How does an antibody grip a surface crowded with both kinds of charge? This site, on an ATP-binding protein from Bifidobacterium, sets aspartates beside arginines and lysines along exposed strands, with helices nearby. Any polar group that a binder buries gives up water and needs a new partner.

All structures and binding effects here are computed, and none is measured.

Target sequence: MFVADFLRELFGNIARYADPTQRYVVLVSAAQDHVTIDVTDRPRQGGTTLEGRHSGLAYYRERVLHAHGDWDVREKRGQWVLHASVPVDNAG

Starting antibody Fv: VH: QITLKESGPTLVKPTQTLTLTCTFSGFSSSTSYYVISWIRQPPGKALEWLASIESDGDKSYNPSLKSRLTVTKDTSKNQVVLTMTNMDPVDTATYYCAREQSYLFDYWGQGTLVTVSS VL: DIQMTQSPSSLSTSVGDRVTITCRASQDISNKLAWYQQKPGKAPKLLIYDASSLQSGVASRFSGSGSGTDFTFTISSLQPEDVATYFCQQHIGYLWTFGQGTKLEIK

Folding the sequences together gives this model.
């Protein structure tokens, strides 16, 4: 299932790129026609930050955008922040 | 359908304050997060990012213009307002509002030409 | 600031021709380059992001390539509806900057 596979990749991404000594937050909200996923973590120190962790998510970004969903990833106030809205087909 | 539309004066005198409003629709019902950005283009020149405001109220400003810019939002009206103080003829440009996702501007308003002239 | 320089500033060619526009960044921006189309009197439209990824709903005759500082935008076979100004944007992070644009016309 796409959302389940996406969440597995997100947790792997957090494990690889987030500072393990800092908290992270993952929020999932289901509505009738979409699922909203929000992630906030603090990136670990290193040479590759936004670029490296974005390439690992590229497949999911493409799928979400092709389905006319929403995708936003940025860093702000020292945090990595992802917002995704994933359409789901409730017609069947 | 996602839409954005700029409104405000088309002629401003030097030293006056410009106030522009962006009215948007078509995406607040499918997500709780959005970013609206203001971008201008002087005639024959490159586009220049001015400011952004996120749905949670966070703001970002072009550092070269930060002392002159204020961006605010009215969530109940789906509006974002840009204020730019001390206008000068070099600020003559078409001003756009756009939706920003992951530092990309995927939907734009039609733009409004603002002329700064005595 | 990351300066973005486009070439050429204008281009006139024939329907069916291959069109190539270049964009150069003043420093390494990885693959974080986008291309926009702006038709006369219309809003800009995002065509390509991450140097080579097509935005949803964009025709396959549009393509992009490059990384680092040198990027290329290509229309494989020019159509009449492609008359527009095309411009690049770095999107590696804060303080987004744009190229000055390339005006494309048909002979």
């Amino acid at each position: 299932m796409f959302v389940a596979d996406f969440l597995r990749e997100l947790f792997g991404n957090i494990a690889r790129y987030a500072d393990p000594t800092q908290r992270y937050v993952v929020l999932v909200s289901a509505a009738q026609d979409h699922v909203t996923i929000d992630v906030t973590d603090r990136p670990r120190q290193g040479g590759t930050t936004l670029e490296g962790r974005h390439s690992g998510l590229a497949y999911y970004r493409e799928r979400v955008l092709h389905a006319h969903g929403d995708w936003d990833v940025r860093e702000k106030r020292g945090q990595w922040v992802l917002h995704a809205s994933v359409p789901v087909d409730n017609a069947g | 359908q996602i839409t954005l539309k700029e409104s405000g004066p088309t002629l401003v005198k030097p030293t006056q304050t410009l106030t522009l409003t962006c009215t948007f629709s078509g995406f607040s019902s499918s997500t709780s997060y959005y970013v609206i950005s203001w971008i201008r283009q002087p005639p024959g020149k490159a586009l220049e990012w001015l400011a952004s405001i996120e749905s949670d109220g966070d703001k970002s400003y072009n550092p070269s213009l930060k002392s002159r810019l204020t961006v605010t939002k009215d969530t109940s009206k789906n509006q974002v307002v840009l204020t730019m103080t001390n206008m000068d003829p070099v600020d003559t440009a078409t001003y756009y509002c756009a939706r920003e996702q992951s530092y990309l501007f995927d939907y734009w308003g039609q733009g409004t030409l603002v002329t700064v002239s005595s | 600031d990351i300066q973005m320089t486009q070439s050429p500033s204008s281009l006139s060619t024939s329907v069916g021709d291959r069109v190539t526009i270049t964009c150069r960044a003043s420093q390494d921006i990885s693959n974080k380059l986008a291309w926009y189309q702006q038709k006369p009197g219309k809003a800009p439209k995002l065509l390509i992001y991450d140097a080579s990824s097509l935005q949803s709903g964009v025709a396959s005759r549009f393509s992009g390539s490059g990384s680092g500082t040198d990027f290329t935008f290509t229309i494989s076979s020019l159509q009449p509806e492609d008359v527009a100004t095309y411009f690049c944007q770095q999107h590696i992070g804060y303080l987004w900057t744009f190229g000055q644009g390339t005006k494309l016309e048909i002979k």

Numbering runs sequentially along each chain. Each variant is compared with the template, the best design so far.

## Heavy-chain Tyr33 to Thr

What happens to binding when heavy-chain Tyr33 becomes Thr?

Result: It probably deteriorates sharply.

In the template, this CDR-H1 tyrosine rests against target Asp72 and His83 and hydrogen-bonds to target Arg74. Threonine is presumably too short to do both jobs, though the variant has no reliable pose to check.

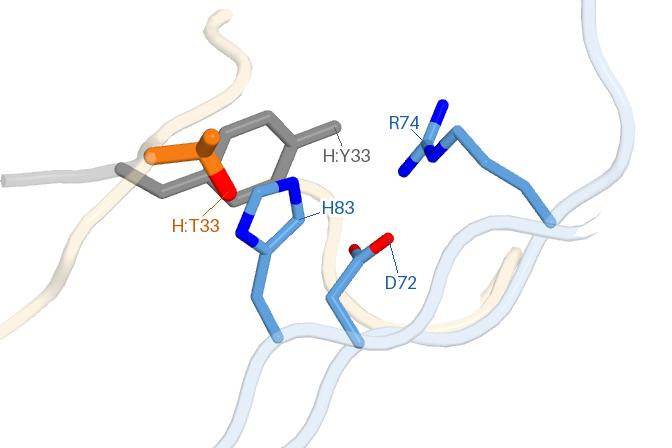
Heavy-chain Tyr33 to Thr laid onto the template's pose, with the old side chain gray, the new one orange and target Asp72, Arg74 and His83 blue. In every panel, a dashed line is a polar contact in that particular model; some don't hold up in repeat predictions, and the text doesn't count them.

## Heavy-chain Ser30 to Gly and Ser32 to Thr

How would binding shift with heavy-chain Ser30 to Gly and Ser32 to Thr?

Result: It would probably strengthen, and both mutations enter the template.

Position 30 keeps its backbone hydrogen bond to target Ser85, while position 32 makes no lasting contact either way. Heavy-chain Glu100 ends up near the like charge of target Asp72. These contacts don't explain the gain, and neither mutation can be credited alone.

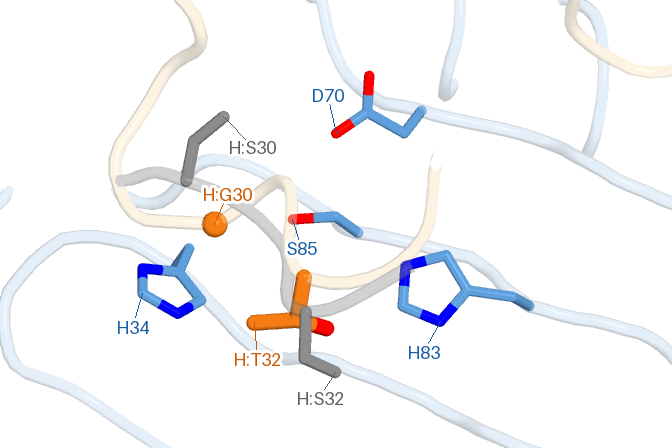
Heavy-chain Ser30 to Gly and Ser32 to Thr, with target Asp70, His83 and Ser85.

## Heavy-chain Tyr103 to Asp

What is the verdict on heavy-chain Tyr103 to Asp?

Result: Strongly detrimental, by prediction.

This CDR-H3 ring lies against target Arg74. Aspartate offers a complementary charge, yet no dependable pose emerges, suggesting that the broad aromatic face matters more.

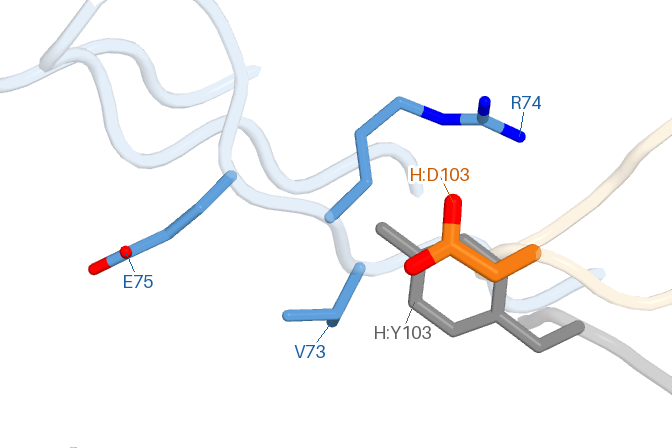
Heavy-chain Tyr103 to Asp, with target Val73, Arg74 and Glu75.

## Heavy-chain Ser102 to Tyr

What happens when the binder carries heavy-chain Ser102 to Tyr?

Result: Binding probably becomes much weaker.

The serine hydrogen-bonds to the backbone of target Trp71 and Val73, while its own backbone bonds to target Asp72. The variant's placement is uncertain, but tyrosine is likely too bulky to sit so close to the strand.

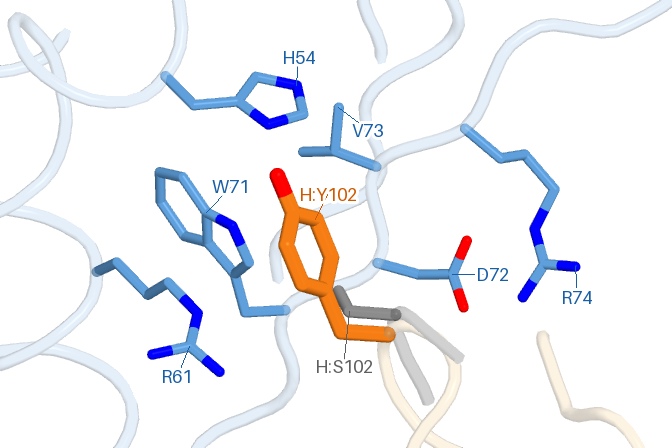
Heavy-chain Ser102 to Tyr laid onto the template's pose, with target Trp71, Asp72 and Val73.

## Heavy-chain Thr31 to Lys and Tyr103 to Glu

How would binding respond to heavy-chain Thr31 to Lys plus Tyr103 to Glu?

Result: It would likely weaken greatly.

The threonine touches and hydrogen-bonds to target Asp70, and the tyrosine covers target Arg74. Both new charges look complementary, but no convincing complex results. The earlier aspartate variant makes the lost ring a suspect, without clearing the lysine.

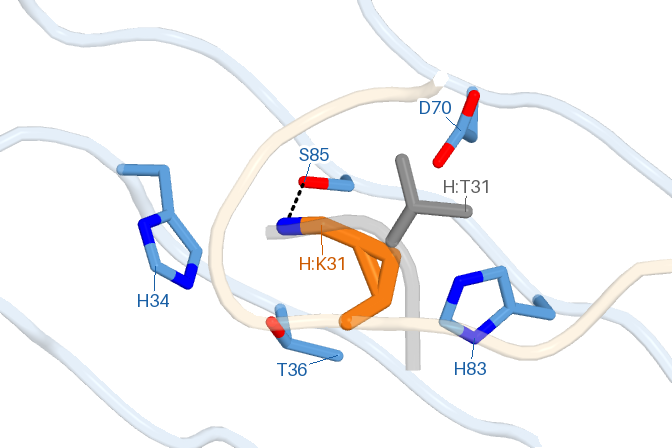
Heavy-chain Thr31 to Lys, with target Asp70, His83 and Ser85.

## Heavy-chain Asp58 to Ile

What is the verdict on heavy-chain Asp58 to Ile?

Result: A large predicted loss.

This CDR-H2 aspartate forms salt bridges with target Lys76 and Arg77. Isoleucine removes the charge and adds a branched, greasy group. With no trustworthy pose, this variant alone cannot separate those effects.

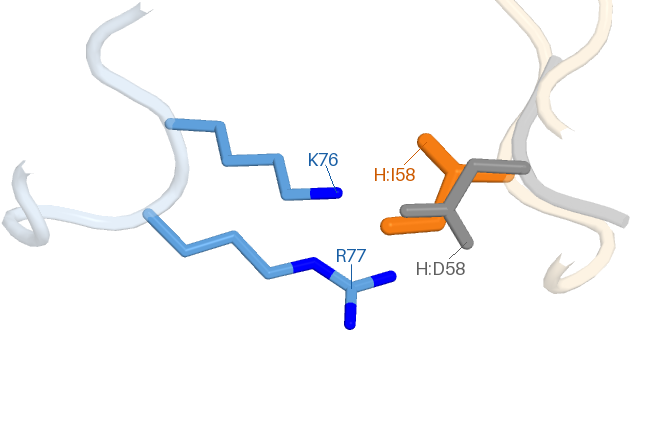
Heavy-chain Asp58 to Ile, with target Lys76 and Arg77.

## Heavy-chain Tyr33 to Leu

What does heavy-chain Tyr33 to Leu do to binding?

Result: Binding probably falls steeply.

The variant cannot be placed with confidence. Leucine has no flat ring to lay against target Asp72 and His83 and no hydroxyl for target Arg74, so hydrophobic bulk alone seems insufficient.

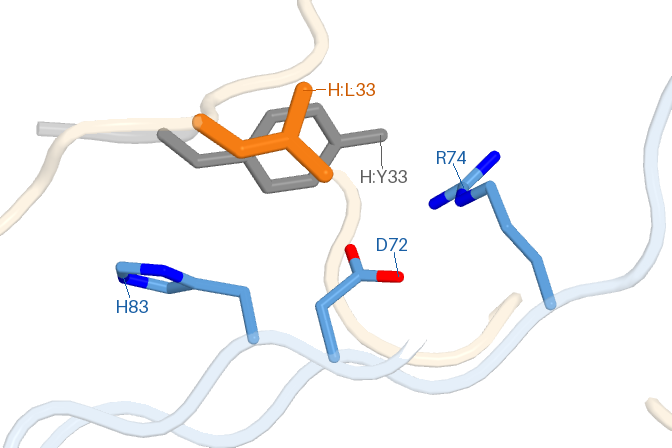
Heavy-chain Tyr33 to Leu, with target Asp72, Arg74 and His83.

## Heavy-chain Tyr33 to Lys and light-chain Asp50 to Lys

How would binding shift with heavy-chain Tyr33 to Lys and light-chain Asp50 to Lys?

Result: It would likely weaken severely.

The tyrosine ring goes, as does the aspartate that pairs with target Arg61. Each lysine could face repulsion from a target arginine, but the pose is unresolved and the blame cannot be divided.

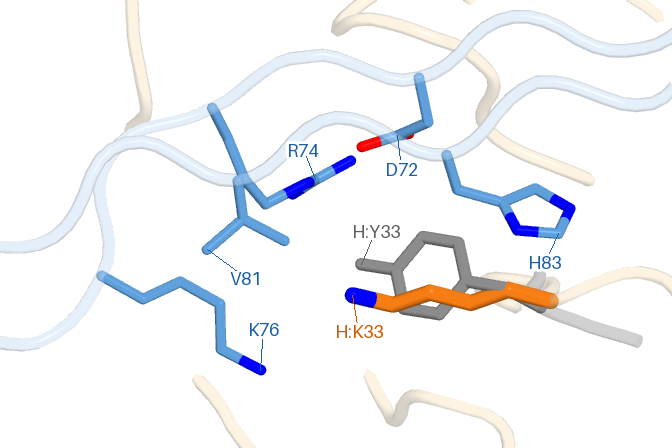
Heavy-chain Tyr33 to Lys laid onto the template's pose, with target Asp72, Arg74 and His83.

## Heavy-chain Ser28 to Arg

What is the verdict on heavy-chain Ser28 to Arg?

Result: Predicted to be beneficial, and carried forward.

Serine only grazes target Asp70. Arginine forms a salt bridge with it and hydrogen-bonds to target Ser85 and the backbone of target His68. Its longer reach plausibly accounts for the gain.

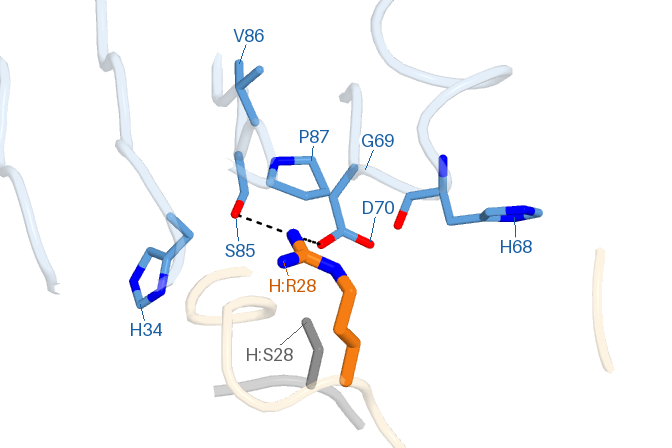
Heavy-chain Ser28 to Arg, with target His68, Asp70 and Ser85.

## Light-chain Trp96 to Arg

What happens when the binder carries light-chain Trp96 to Arg?

Result: Binding probably improves, and this becomes the template.

The CDR-L3 tryptophan makes only glancing contact with target Arg74. Its replacement puts a positive charge near that same residue, which would normally be unfavorable, so the contacts leave this gain unexplained.

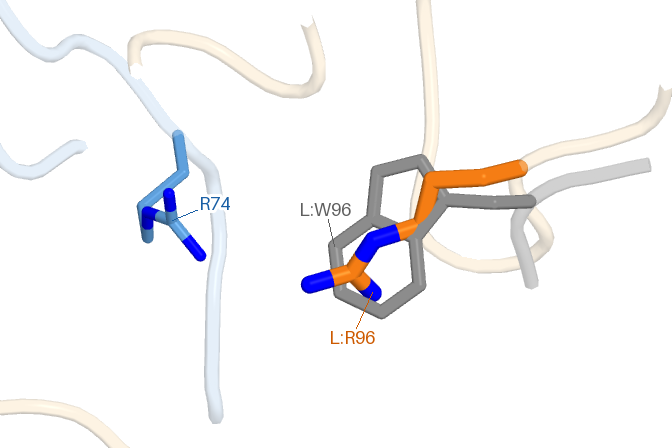
Light-chain Trp96 to Arg, with target Arg74.

## Light-chain Ser30 to Ala

How would binding change with light-chain Ser30 to Ala?

Result: It would probably not shift, and the template stands.

Alanine settles against target Glu51, which serine only brushes, and light-chain Lys32 gains a hydrogen bond to target His54. These helix contacts apparently add little.

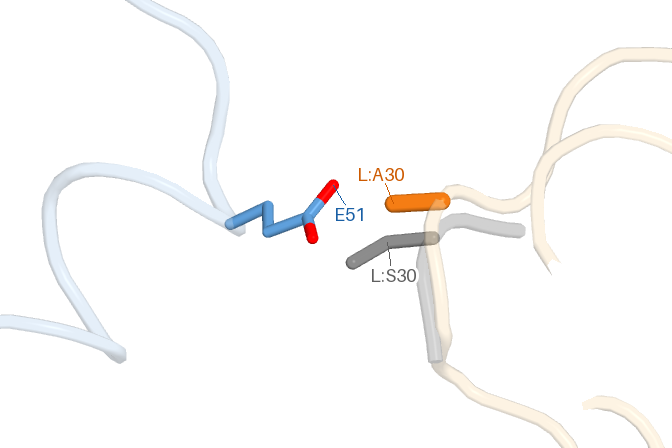
Light-chain Ser30 to Ala, with target Glu51.

## Light-chain Ser53 to His

What is the verdict on light-chain Ser53 to His?

Result: Predicted to be neutral, so serine stays.

Serine scarcely reaches target Glu62, whereas histidine leans on it and forms a hydrogen bond. That bond may merely repay the cost of displacing water.

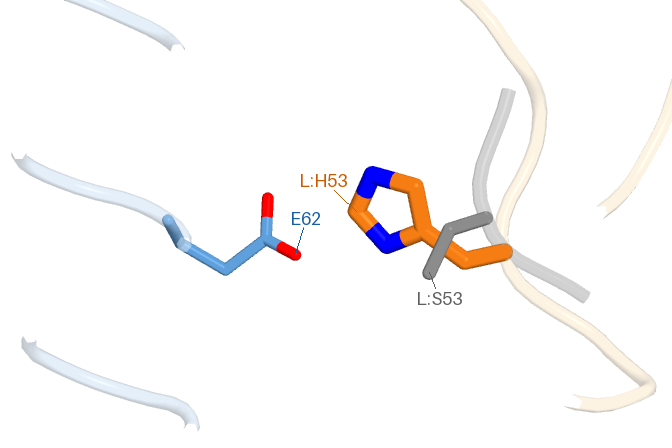
Light-chain Ser53 to His, with target Glu62.

## Heavy-chain Glu54 to Tyr

What happens to binding with heavy-chain Glu54 to Tyr?

Result: It probably deteriorates badly.

Glutamate forms a salt bridge with target Lys76. Tyrosine instead lies against target Lys76 and Arg74 and hydrogen-bonds to the arginine, while heavy-chain Tyr33 loses its own bond there. The added packing seems a poor trade for the charge pair and the original bonding pattern.

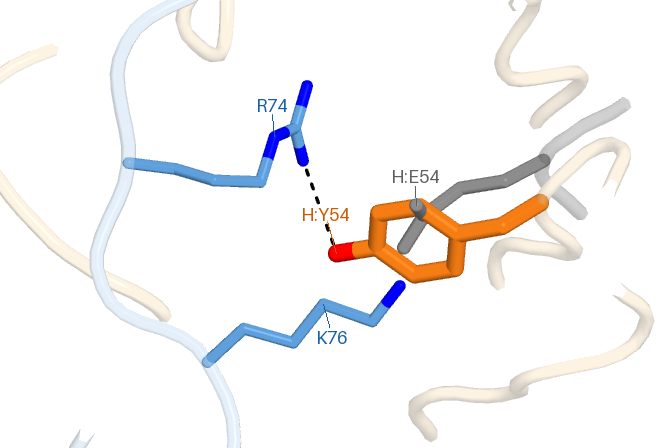
Heavy-chain Glu54 to Tyr, with target Arg74 and Lys76.

## Heavy-chain Asp58 to Gly

How would binding shift with heavy-chain Asp58 to Gly?

Result: It would probably hold steady, and the template keeps aspartate.

Glycine gives up the salt bridges to target Lys76 and Arg77 and makes no stable contact. Those bridges therefore look dispensable, and isoleucine's penalty more likely comes from its greasy bulk or its effect on loop shape.

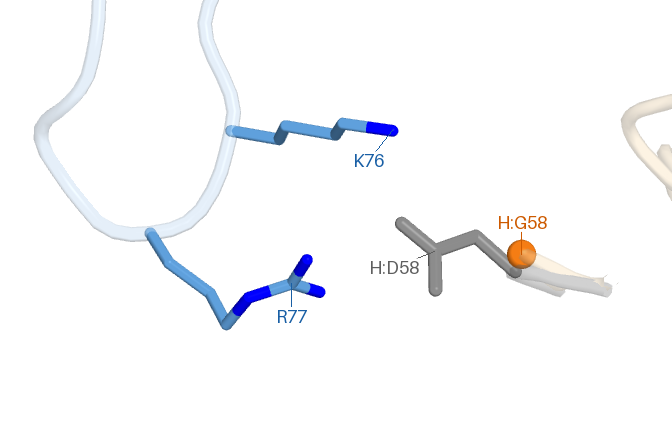
Heavy-chain Asp58 to Gly, with target Lys76 and Arg77.

## Heavy-chain Arg28 to Asn

What is the verdict on heavy-chain Arg28 to Asn?

Result: Neutral in the prediction, so arginine remains.

Asparagine keeps the hydrogen bond to the backbone of target His68 but drops the contacts with target Asp70, Ser85 and Pro87. That shared bond, which serine lacks, may matter more than the charge.

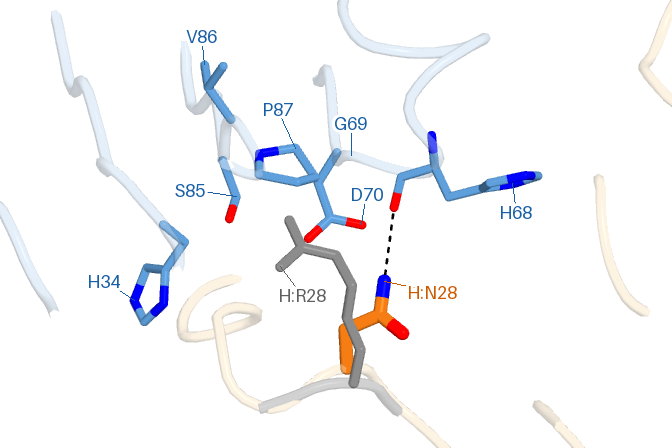
Heavy-chain Arg28 to Asn, with target His68, Asp70, Ser85 and Pro87.

## Light-chain Asp50 to Gln

What does light-chain Asp50 to Gln do to binding?

Result: Binding probably stays level, and the template is unchanged.

The salt bridge to target Arg61 fades to a faint touch. New hydrogen bonds may compensate, from light-chain Tyr49 to target Arg61 and from light-chain Lys32 to target His54.

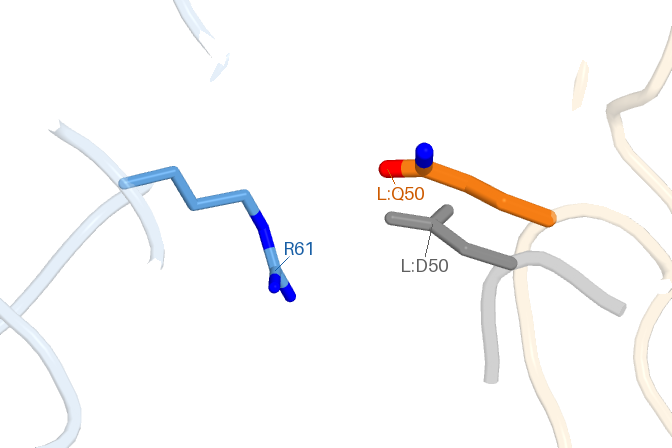
Light-chain Asp50 to Gln, with target Arg61.

## Heavy-chain Tyr33 to Lys and Glu100 to Trp

How would binding respond to heavy-chain Tyr33 to Lys plus Glu100 to Trp?

Result: It would likely weaken a great deal.

Lysine still touches target His83 and pairs with target Asp38, while tryptophan lies against target Arg74. That arginine loses both the tyrosine's hydrogen bond and the glutamate's salt bridge, and heavy-chain Gln101 releases target Asp70. The combined loss of polar partners is a plausible cause.

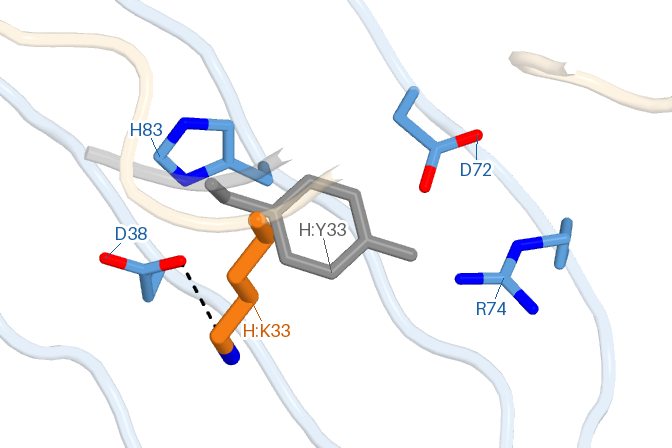
Heavy-chain Tyr33 to Lys, with target Asp38, Asp72, Arg74 and His83.

## Heavy-chain Tyr33 to His and Glu100 to Phe

What is the verdict on heavy-chain Tyr33 to His with Glu100 to Phe?

Result: Predicted to be detrimental.

Histidine keeps a ring against target Asp72 and His83 and hydrogen-bonds to the aspartate. Target Arg74 again trades polar partners for packing, now from phenylalanine. Heavy-chain Arg28 also switches its salt bridge from target Asp70 to Asp33 and loses hydrogen bonds to target His68 and Ser85. The retained ring may soften the loss, but neither mutation is tested alone.

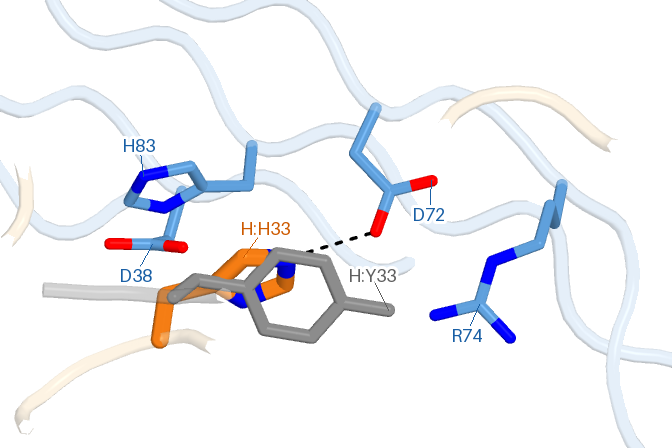
Heavy-chain Tyr33 to His, with target Asp72, Arg74 and His83.

## What the predictions favor

The best design carries heavy-chain Ser28 to Arg, Ser30 to Gly and Ser32 to Thr, plus light-chain Trp96 to Arg. It is predicted to bind far better than the start, with a confidently modelled interface.

Its sequence: VH: QITLKESGPTLVKPTQTLTLTCTFSGFRSGTTYYVISWIRQPPGKALEWLASIESDGDKSYNPSLKSRLTVTKDTSKNQVVLTMTNMDPVDTATYYCAREQSYLFDYWGQGTLVTVSS VL: DIQMTQSPSSLSTSVGDRVTITCRASQDISNKLAWYQQKPGKAPKLLIYDASSLQSGVASRFSGSGSGTDFTFTISSLQPEDVATYFCQQHIGYLRTFGQGTKLEIK

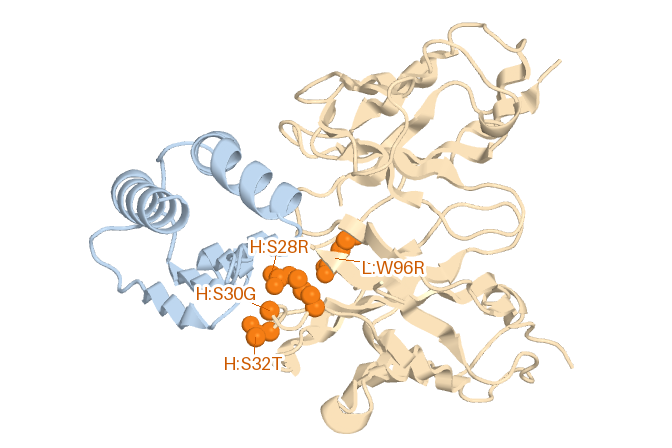
The whole complex, with the target pale blue, the binder pale orange and side chains that differ from the start as orange spheres.

The predictions favor a heavy chain fitted closely to the target strand from Asp70 to Lys76. That means tyrosines at heavy-chain 33 and 103 around target Arg74, a small serine at heavy-chain 102 for the strand's backbone, and an acid at heavy-chain 54 for target Lys76. Heavy-chain Glu100 also looks worth keeping, though it is only changed alongside position 33.

At heavy-chain 28, they favor a polar side chain that reaches the backbone of target His68, as arginine and asparagine do. They also prefer the heavy-chain Gly30 and Thr32 pair and light-chain Arg96, for unclear reasons. Light-chain 30, 50 and 53, facing the helices, tolerate the single mutations tried.

The changes they disfavor are replacing either key tyrosine, adding bulk at heavy-chain 102, placing isoleucine at heavy-chain 58, and trading the central salt bridges for aromatic packing.